The binding site on VirK, a protein from Burkholderiaceae, poses a problem of mixed chemistry. Its strands and neighboring loops set aromatic and aliphatic side chains among hydroxyls, amides and charges. A helical binder has to cover the greasy parts without stranding polar groups away from water.

Target sequence: MVRKNSIVSSLVLSVAITSGTSFANANSSEGAFLESAVMAGKDIRVILDLSRCIEHGTQIPGPAVRGSVRPDTFMILSDHSIAFSNTHFTVPADNKPVQEFMKYRANGDGKVEFQTMVLDPINFSVLRKNQYDCEVNKGVKFFW

Starting binder, a 92-residue miniprotein: SLLDGVSPKQYLKRVKNLFKYLKEENKDNPKKNKLIDATIDAAEFAADNQIPGAKKIIKTLRELGVLAVEMAPDPEEGVKLFKRAKKELKAQ

Predicted complex (target, then binder):
Amino acid sequence: MVRKNSIVSSLVLSVAITSGTSFANANSSEGAFLESAVMAGKDIRVILDLSRCIEHGTQIPGPAVRGSVRPDTFMILSDHSIAFSNTHFTVPADNKPVQEFMKYRANGDGKVEFQTMVLDPINFSVLRKNQYDCEVNKGVKFFW
Amino acid sequence: SLLDGVSPKQYLKRVKNLFKYLKEENKDNPKKNKLIDATIDAAEFAADNQIPGAKKIIKTLRELGVLAVEMAPDPEEGVKLFKRAKKELKAQ
């Protein structure tokens, strides 16, 4: 189920909704609202565009990979950053199935670490890892 | 599901392979190694004691354990978390 801000909701109270939508359109403070969404149990979706991220330790943009995920595991860390993960089974171009363990750390300053760990699906040995430095609204977007 | 047809102990073995890699990667960080040990200890308890839903519990411990090892600024908080998790499993 996706639409918390359904068209029906946006139609009803234009005056009050205008004020509410102004708050939802917050810029760099969107990271601060993310912790509240996690604690409220919101269904959070993440939109990725790795070409808008930087390969960690370099100045090279990430690959042209775009997609969306719904993390099902979260951890609010002691510094108030938020870690998310999801796993999924996939078959890459070489037709050898893998499990991808995707991990995110969203800081309060709008930075997002994104890491992938590619696992053998039978024994969970680590086949490869990647890490990207992303920013909220520039490679990683959160919706709830 | 990825868990179908796999016993809790078989799934734990797979999870241990992942954490063996993380221990080697973090071999010079005793706090992270304690964290990994605490995570595995809780998962072993679930597998060994026929805890209802053991595979889902072990899956959750894997996910939280990896996040704590790789993302948390203070591994000692993760150690406390996973020791508490084991205590709660024992209280069932």

All structures and binding outcomes here are computed, not measured. Each mutant is built on the incumbent, the best binder so far, and compared with it.

## Mutant 1: L22A/E25R/V66K

On the binder's first helix, L22 grazes target M117 and E25 forms a salt bridge with target K129. On the third, V66 rests against target F101.

Our model suggests that L22A/E25R/V66K severely hinders recognition of the target. No reliable pose emerges, but charge is a plausible culprit: the mutant adds positive groups near target K129 and K103.

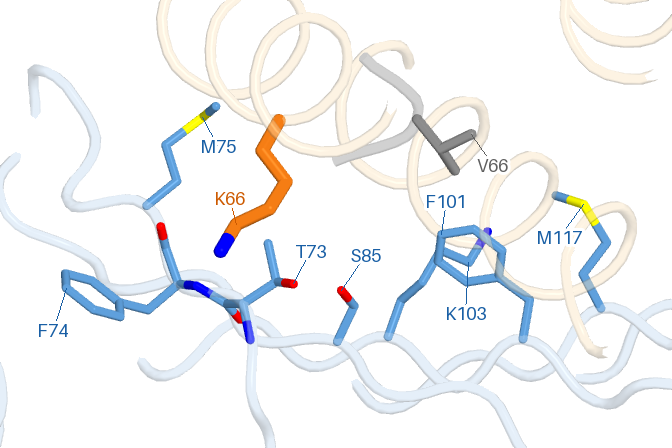
V66K near target F101, K103 and M117, overlaid on the earlier pose, with the old side chain gray, the new one orange and target residues blue. Here and below, any dashes link polar atoms that lie close in one sampled model; only those that persist from model to model count as bonds in the text.

## Mutant 2: R14D/R62N

Binder R14, on helix 1, lies along the target's I122–F124 loop and hydrogen-bonds to the I122 backbone. R62, on helix 3, bonds to target Q99 and leans on F101 and F124.

Introducing R14D/R62N is predicted to lower binding, and the model cannot place the binder with confidence. Arginine has a long hydrocarbon stem, and short polar replacements probably leave those hydrophobic residues poorly covered.

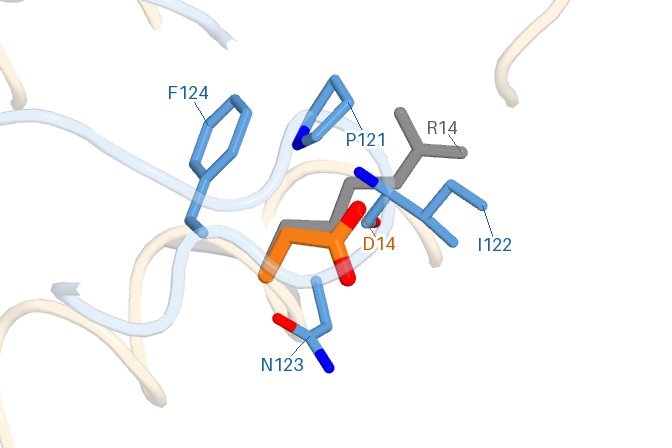
R14D beside target I122, N123 and F124, overlaid on the earlier pose.

## Mutant 3: R14M/R62M

The same two arginines, which both touch target F124, now become methionine.

The R14M/R62M variant probably binds much more strongly, according to the model, and becomes the incumbent. The arginines' hydrogen bonds disappear, yet M14 still covers target I122, N123 and F124, and M62 still meets F101 and F124. Binder L18 also reaches target F101, and E63 gains a hydrogen bond to target S85. Methionine seems to supply the useful reach without the cost of partly burying a charge, though the two substitutions share the credit.

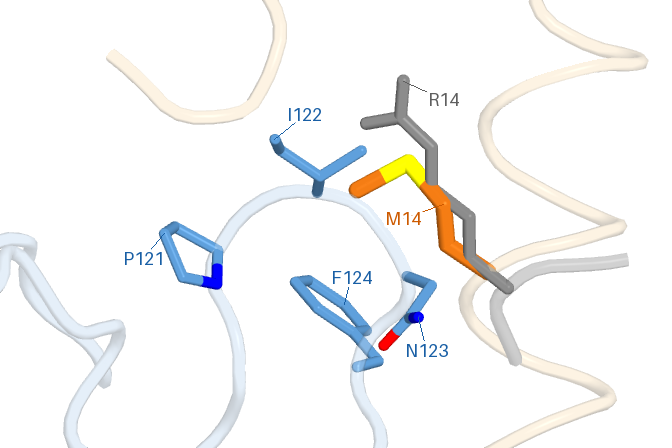
R14M against target I122, N123 and F124.

## Mutant 4: L2F/L67N/L81A

Near the binder's N-terminus, L2 skims target Q99 and F124. L67, on helix 3, sits on target M75, A83, F84, S85 and K103, while L81, on helix 4, has no lasting target contact.

The L2F/L67N/L81A variant is predicted to bind far less avidly than the incumbent. F2 finds target F89, but N67 keeps only A83 and adds a hydrogen bond to the F84 backbone. That looks like a poor trade for broad nonpolar coverage, and A81 may also loosen the binder's own core.

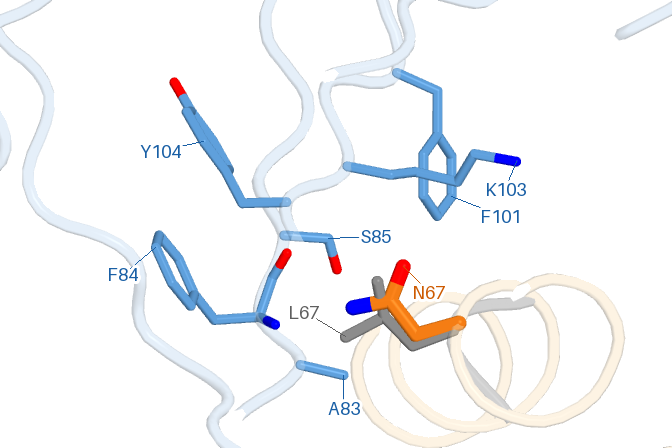
L67N near target A83, F84, S85 and K103, with the old binder overlaid on the new pose.

## Mutant 5: E25F/E70R

Binder E25 pairs with target K129, and E70, on helix 3, pairs with target K103.

Our model suggests that E25F/E70R greatly impairs recognition, leaving no trustworthy pose. Both lysines lose their acidic partners, and R70 would presumably repel K103.

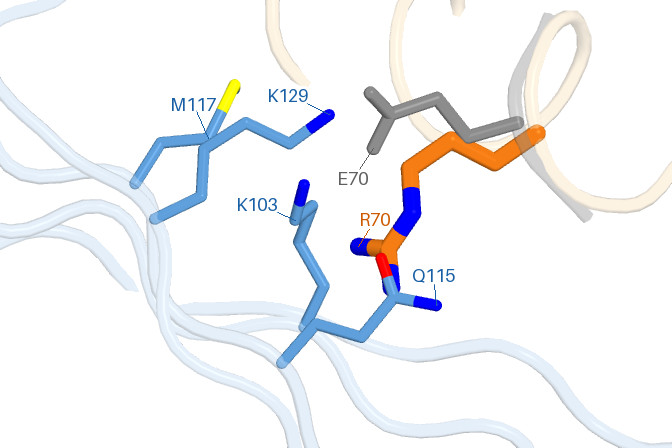
E70R near target K103, Q115 and K129, overlaid on the earlier pose.

## Mutant 6: L64I/E77L

Binder L64, on helix 3, touches target T73 and M75. E77, on helix 4, makes no consistent contact with the target.

Introducing L64I/E77L is expected to lower binding. I64 keeps target T73 but swaps M75 for V15, and L77 only brushes target S78. Isoleucine branches close to the backbone and may fit this helical position less comfortably.

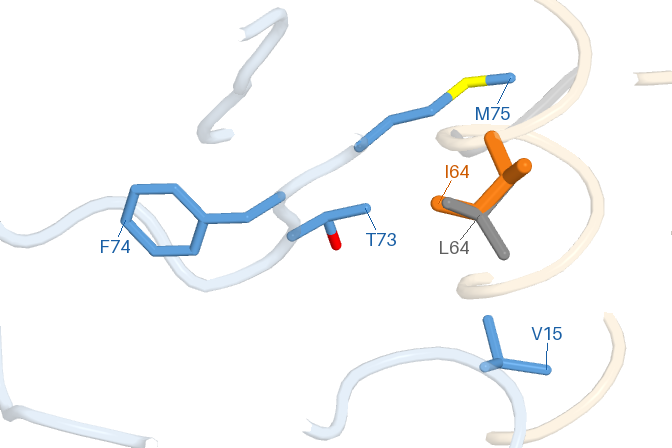
L64I among target V15, T73 and M75, with the old binder overlaid on the new pose.

## Mutant 7: Y11H/L18F/E63D

On binder helix 1, Y11 contacts target F124, and L18 contacts F101, M117 and L119. On helix 3, E63 lies against target T87 and F101 and hydrogen-bonds to T73 and S85, despite the nearby negative charge of D72.

In the model, Y11H/L18F/E63D probably binds less strongly. H11 lets go of target F124, and F18 trades F101 for V126. The shorter D63 loses S85 and T87 while remaining near D72, so it appears to keep the repulsion with less compensation.

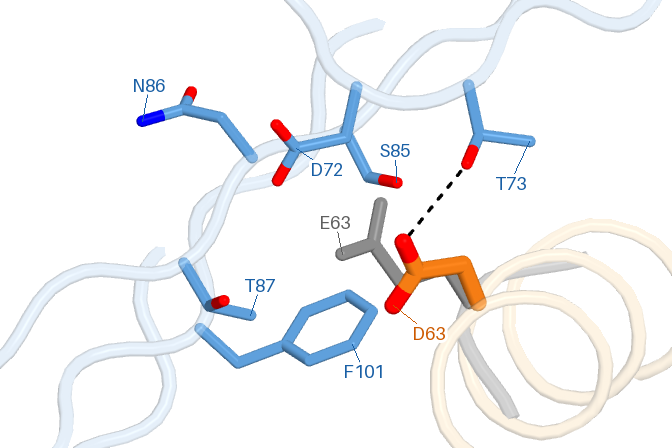
E63D near target D72, T73, S85 and T87.

## Mutant 8: L64F/V66A

Binder L64 rests on target T73 and M75, and V66 on target F101.

The L64F/V66A variant is expected to bind much less avidly than the incumbent. F64 keeps its predecessor's partners and adds target V12, while A66 still touches F101. The contacts do not explain the drop, though alanine would cover less of the ring.

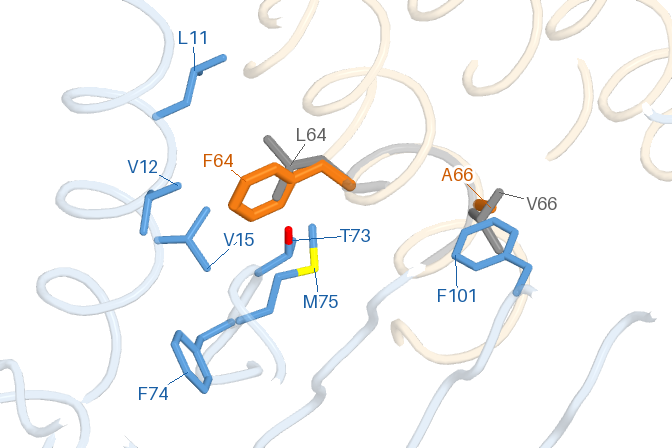
L64F and V66A near target V12, T73, M75 and F101, with the old binder overlaid on the new pose.

## Mutant 9: L67M/E70D/A72L

Binder L67 spans target M75, A83, F84, S85 and K103, and E70 forms a salt bridge with K103. A72, in the loop after helix 3, is in marginal contact with target L77.

Our model suggests that L67M/E70D/A72L enhances recognition, making it the new incumbent. M67 gives up K103 but extends to target T73. D70 retains the salt bridge and adds a hydrogen bond to target Q115, while L72 remains peripheral. A flexible methionine and a shorter acid may fit the strands more closely, but neither is tested alone here.

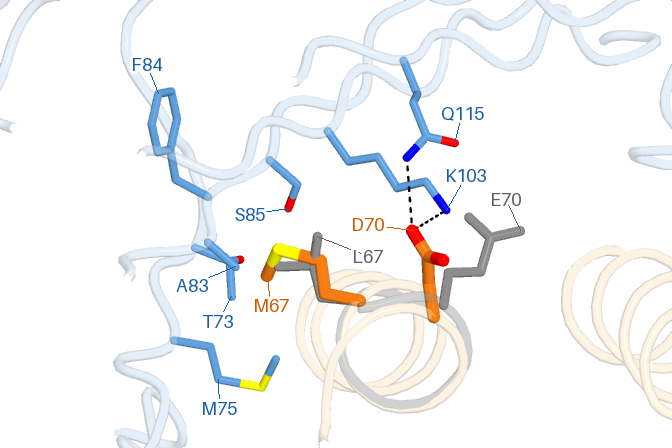
L67M and E70D against target T73, M75, K103 and Q115, with the old binder overlaid on the new pose.

## Mutant 10: L18W/L64Y

In the new incumbent, L18 touches target M117 and L119, and L64 touches T73.

Introducing L18W/L64Y is predicted to weaken binding. W18 adds target F101 and F124, and Y64 adds M75 and a hydrogen bond to the F74 backbone. However, binder M62 loses target T87 and F101, and Y21 loses its hydrogen bond to target K129. The large rings may gain their contacts by displacing their neighbors.

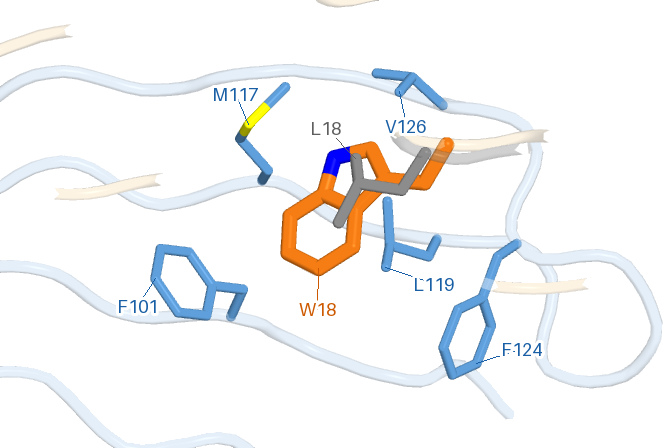
L18W among target F101, M117, L119 and F124.

## Mutant 11: I57Y/D70Q

Binder I57, on helix 3, meets target L11, while D70 engages target K103 and Q115.

The I57Y/D70Q variant probably binds less strongly in the model. Y57 has no stable target partner, and Q70 keeps just a hydrogen bond to K103. A neutral amide is likely a weaker match for lysine than a carboxylate, although losing L11 could matter too.

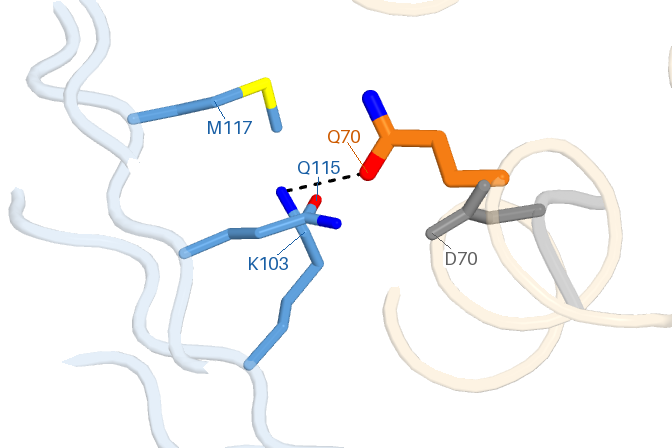
D70Q beside target K103 and Q115.

## Mutant 12: N17F/L81Y

Binder N17, on helix 1, hydrogen-bonds to the backbone of target N123. Binder L81 now touches target V15.

The N17F/L81Y variant is predicted to bind less avidly than the incumbent. F17 settles on target S125, Y81 bonds to the backbone of target L11, and binder V15 loses target F124. Phenylalanine cannot replace the asparagine's hydrogen bond, which may help position helix 1 along the loop.

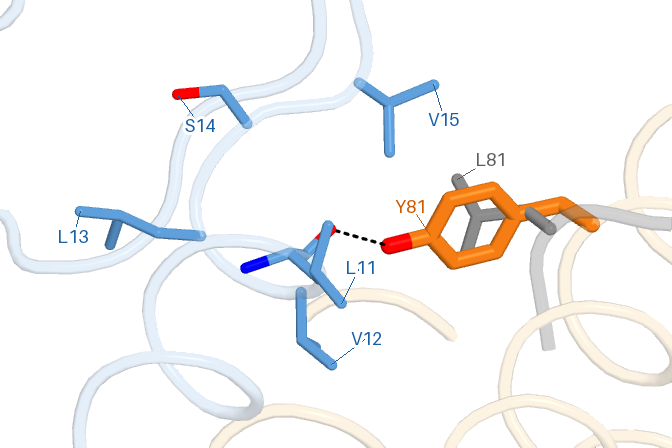
L81Y near target L11, V12 and V15.

## Mutant 13: D70E/A85I

Binder D70 bridges to target K103 and bonds to Q115. A85, on helix 4, just grazes target L11.

Our model suggests that D70E/A85I hinders recognition. E70 preserves the salt bridge but misses Q115, I85 makes no steady target contact, and binder E63 loses target S85. Length as well as charge seems to matter at position 70, though I85 may contribute to the decline.

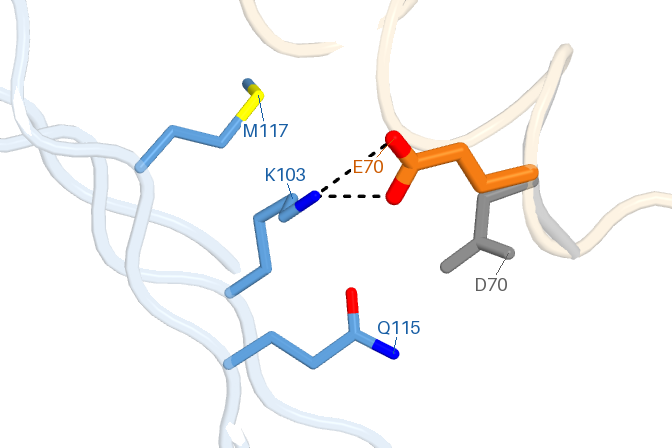
D70E beside target K103 and Q115.

## Mutant 14: D70L/L81A/E88A

Here D70, the partner of target K103 and Q115, changes alongside two helix 4 residues. L81 contacts target V15, and E88 skims target S10.

Introducing D70L/L81A/E88A is predicted to lower binding sharply. L70 lies against K103 but can neither balance its charge nor bond to Q115. A81 and A88 merely brush target L11 and I7. Lost polar pairing and thinner helix 4 packing could both be responsible.

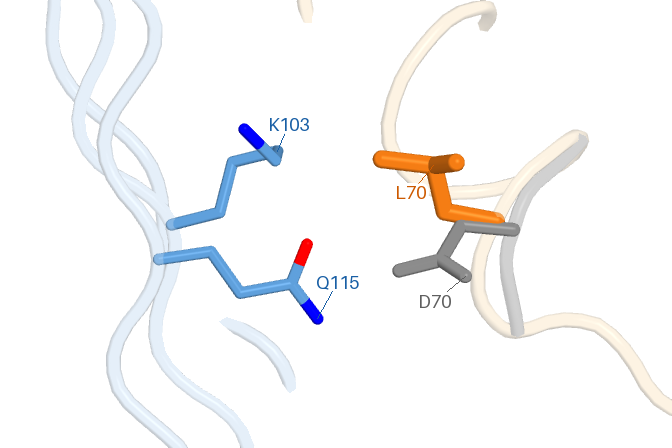
D70L beside target K103 and Q115.

## Mutant 15: V66L/M67F/Q92E

Binder V66 touches target F101, and M67 stretches across T73, M75, A83, F84 and S85. The C-terminal Q92 has no regular target partner.

The model indicates that V66L/M67F/Q92E probably binds far less strongly. L66 adds target M117 and K103, F67 gains L77 but abandons T73, F84 and S85, and E92 stays unengaged. Binder L18 also loses target M117. Extra bulk on helix 3 may disturb how both helices sit.

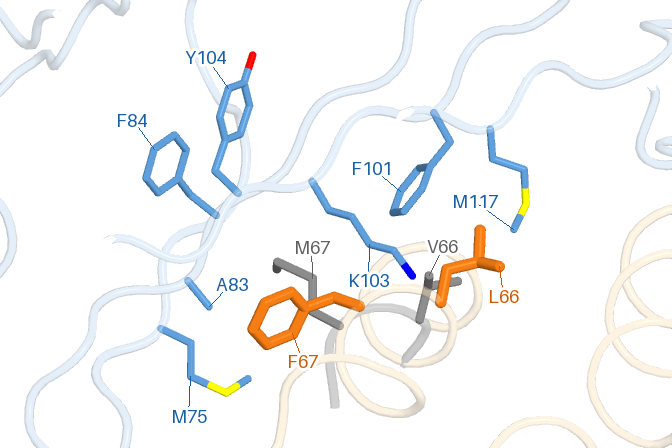
M67F and V66L near target M75, A83, F101 and M117.

## Mutant 16: M14Y/N17D

Binder M14 covers target I122, N123 and F124, and N17 bonds to the N123 backbone.

The M14Y/N17D variant is expected to bind much less avidly than the incumbent. Y14 keeps the same partners, but D17 loses the hydrogen bond and binder V15 slips off target F124. Aspartate cannot donate a hydrogen bond as asparagine can, and the stiff tyrosine may also shift the helix.

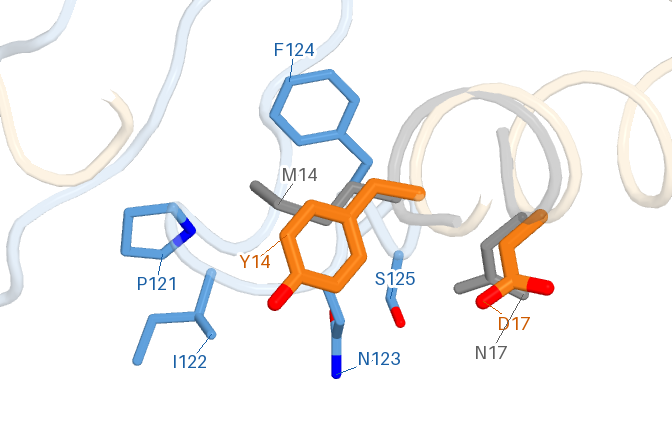
M14Y and N17D along target I122, N123 and F124.

## What the target wants

The best design is mutant 9, which carries R14M/R62M/L67M/E70D/A72L. It has a confidently modelled interface and is predicted to bind far better than the starting binder.

Final sequence: SLLDGVSPKQYLKMVKNLFKYLKEENKDNPKKNKLIDATIDAAEFAADNQIPGAKKIIKTLMELGVMAVDMLPDPEEGVKLFKRAKKELKAQ

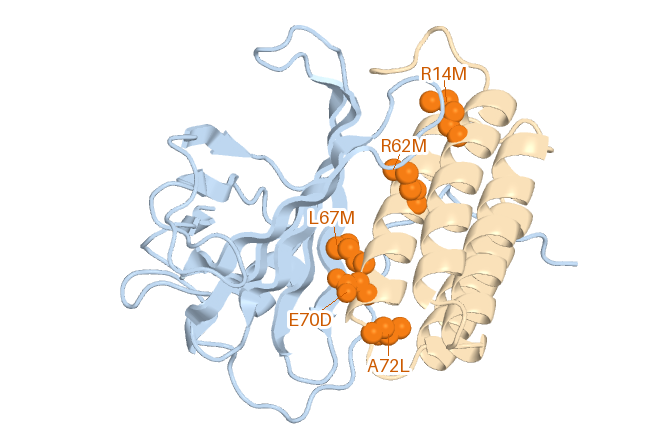
The final complex, with the target pale blue, the binder pale orange and side chains that differ from the start as orange spheres.

Binder helices 1 and 3 carry most of the interface. The predictions favor long, flexible, uncharged side chains at binder positions 14 and 62, around target F124 and F101, and at 67, across target T73, M75 and A83–S85. Moderate aliphatic residues fill in at L18, L64 and V66, with binder Y11 against target F124 and binder I57 and L81 meeting the target's N-terminal region.

Among polar groups, the predictions favor binder D70 for target K103 and Q115, E25 for K129, N17 for the N123 backbone, and E63 for T73, S85 and T87. They disfavor positive charges facing the target's lysines, short polar residues at 14, 62 and 67, and aromatic rings at 14, 18, 64 and 67, even where a ring adds contacts. Because every mutant combines substitutions, each of these preferences is an inference.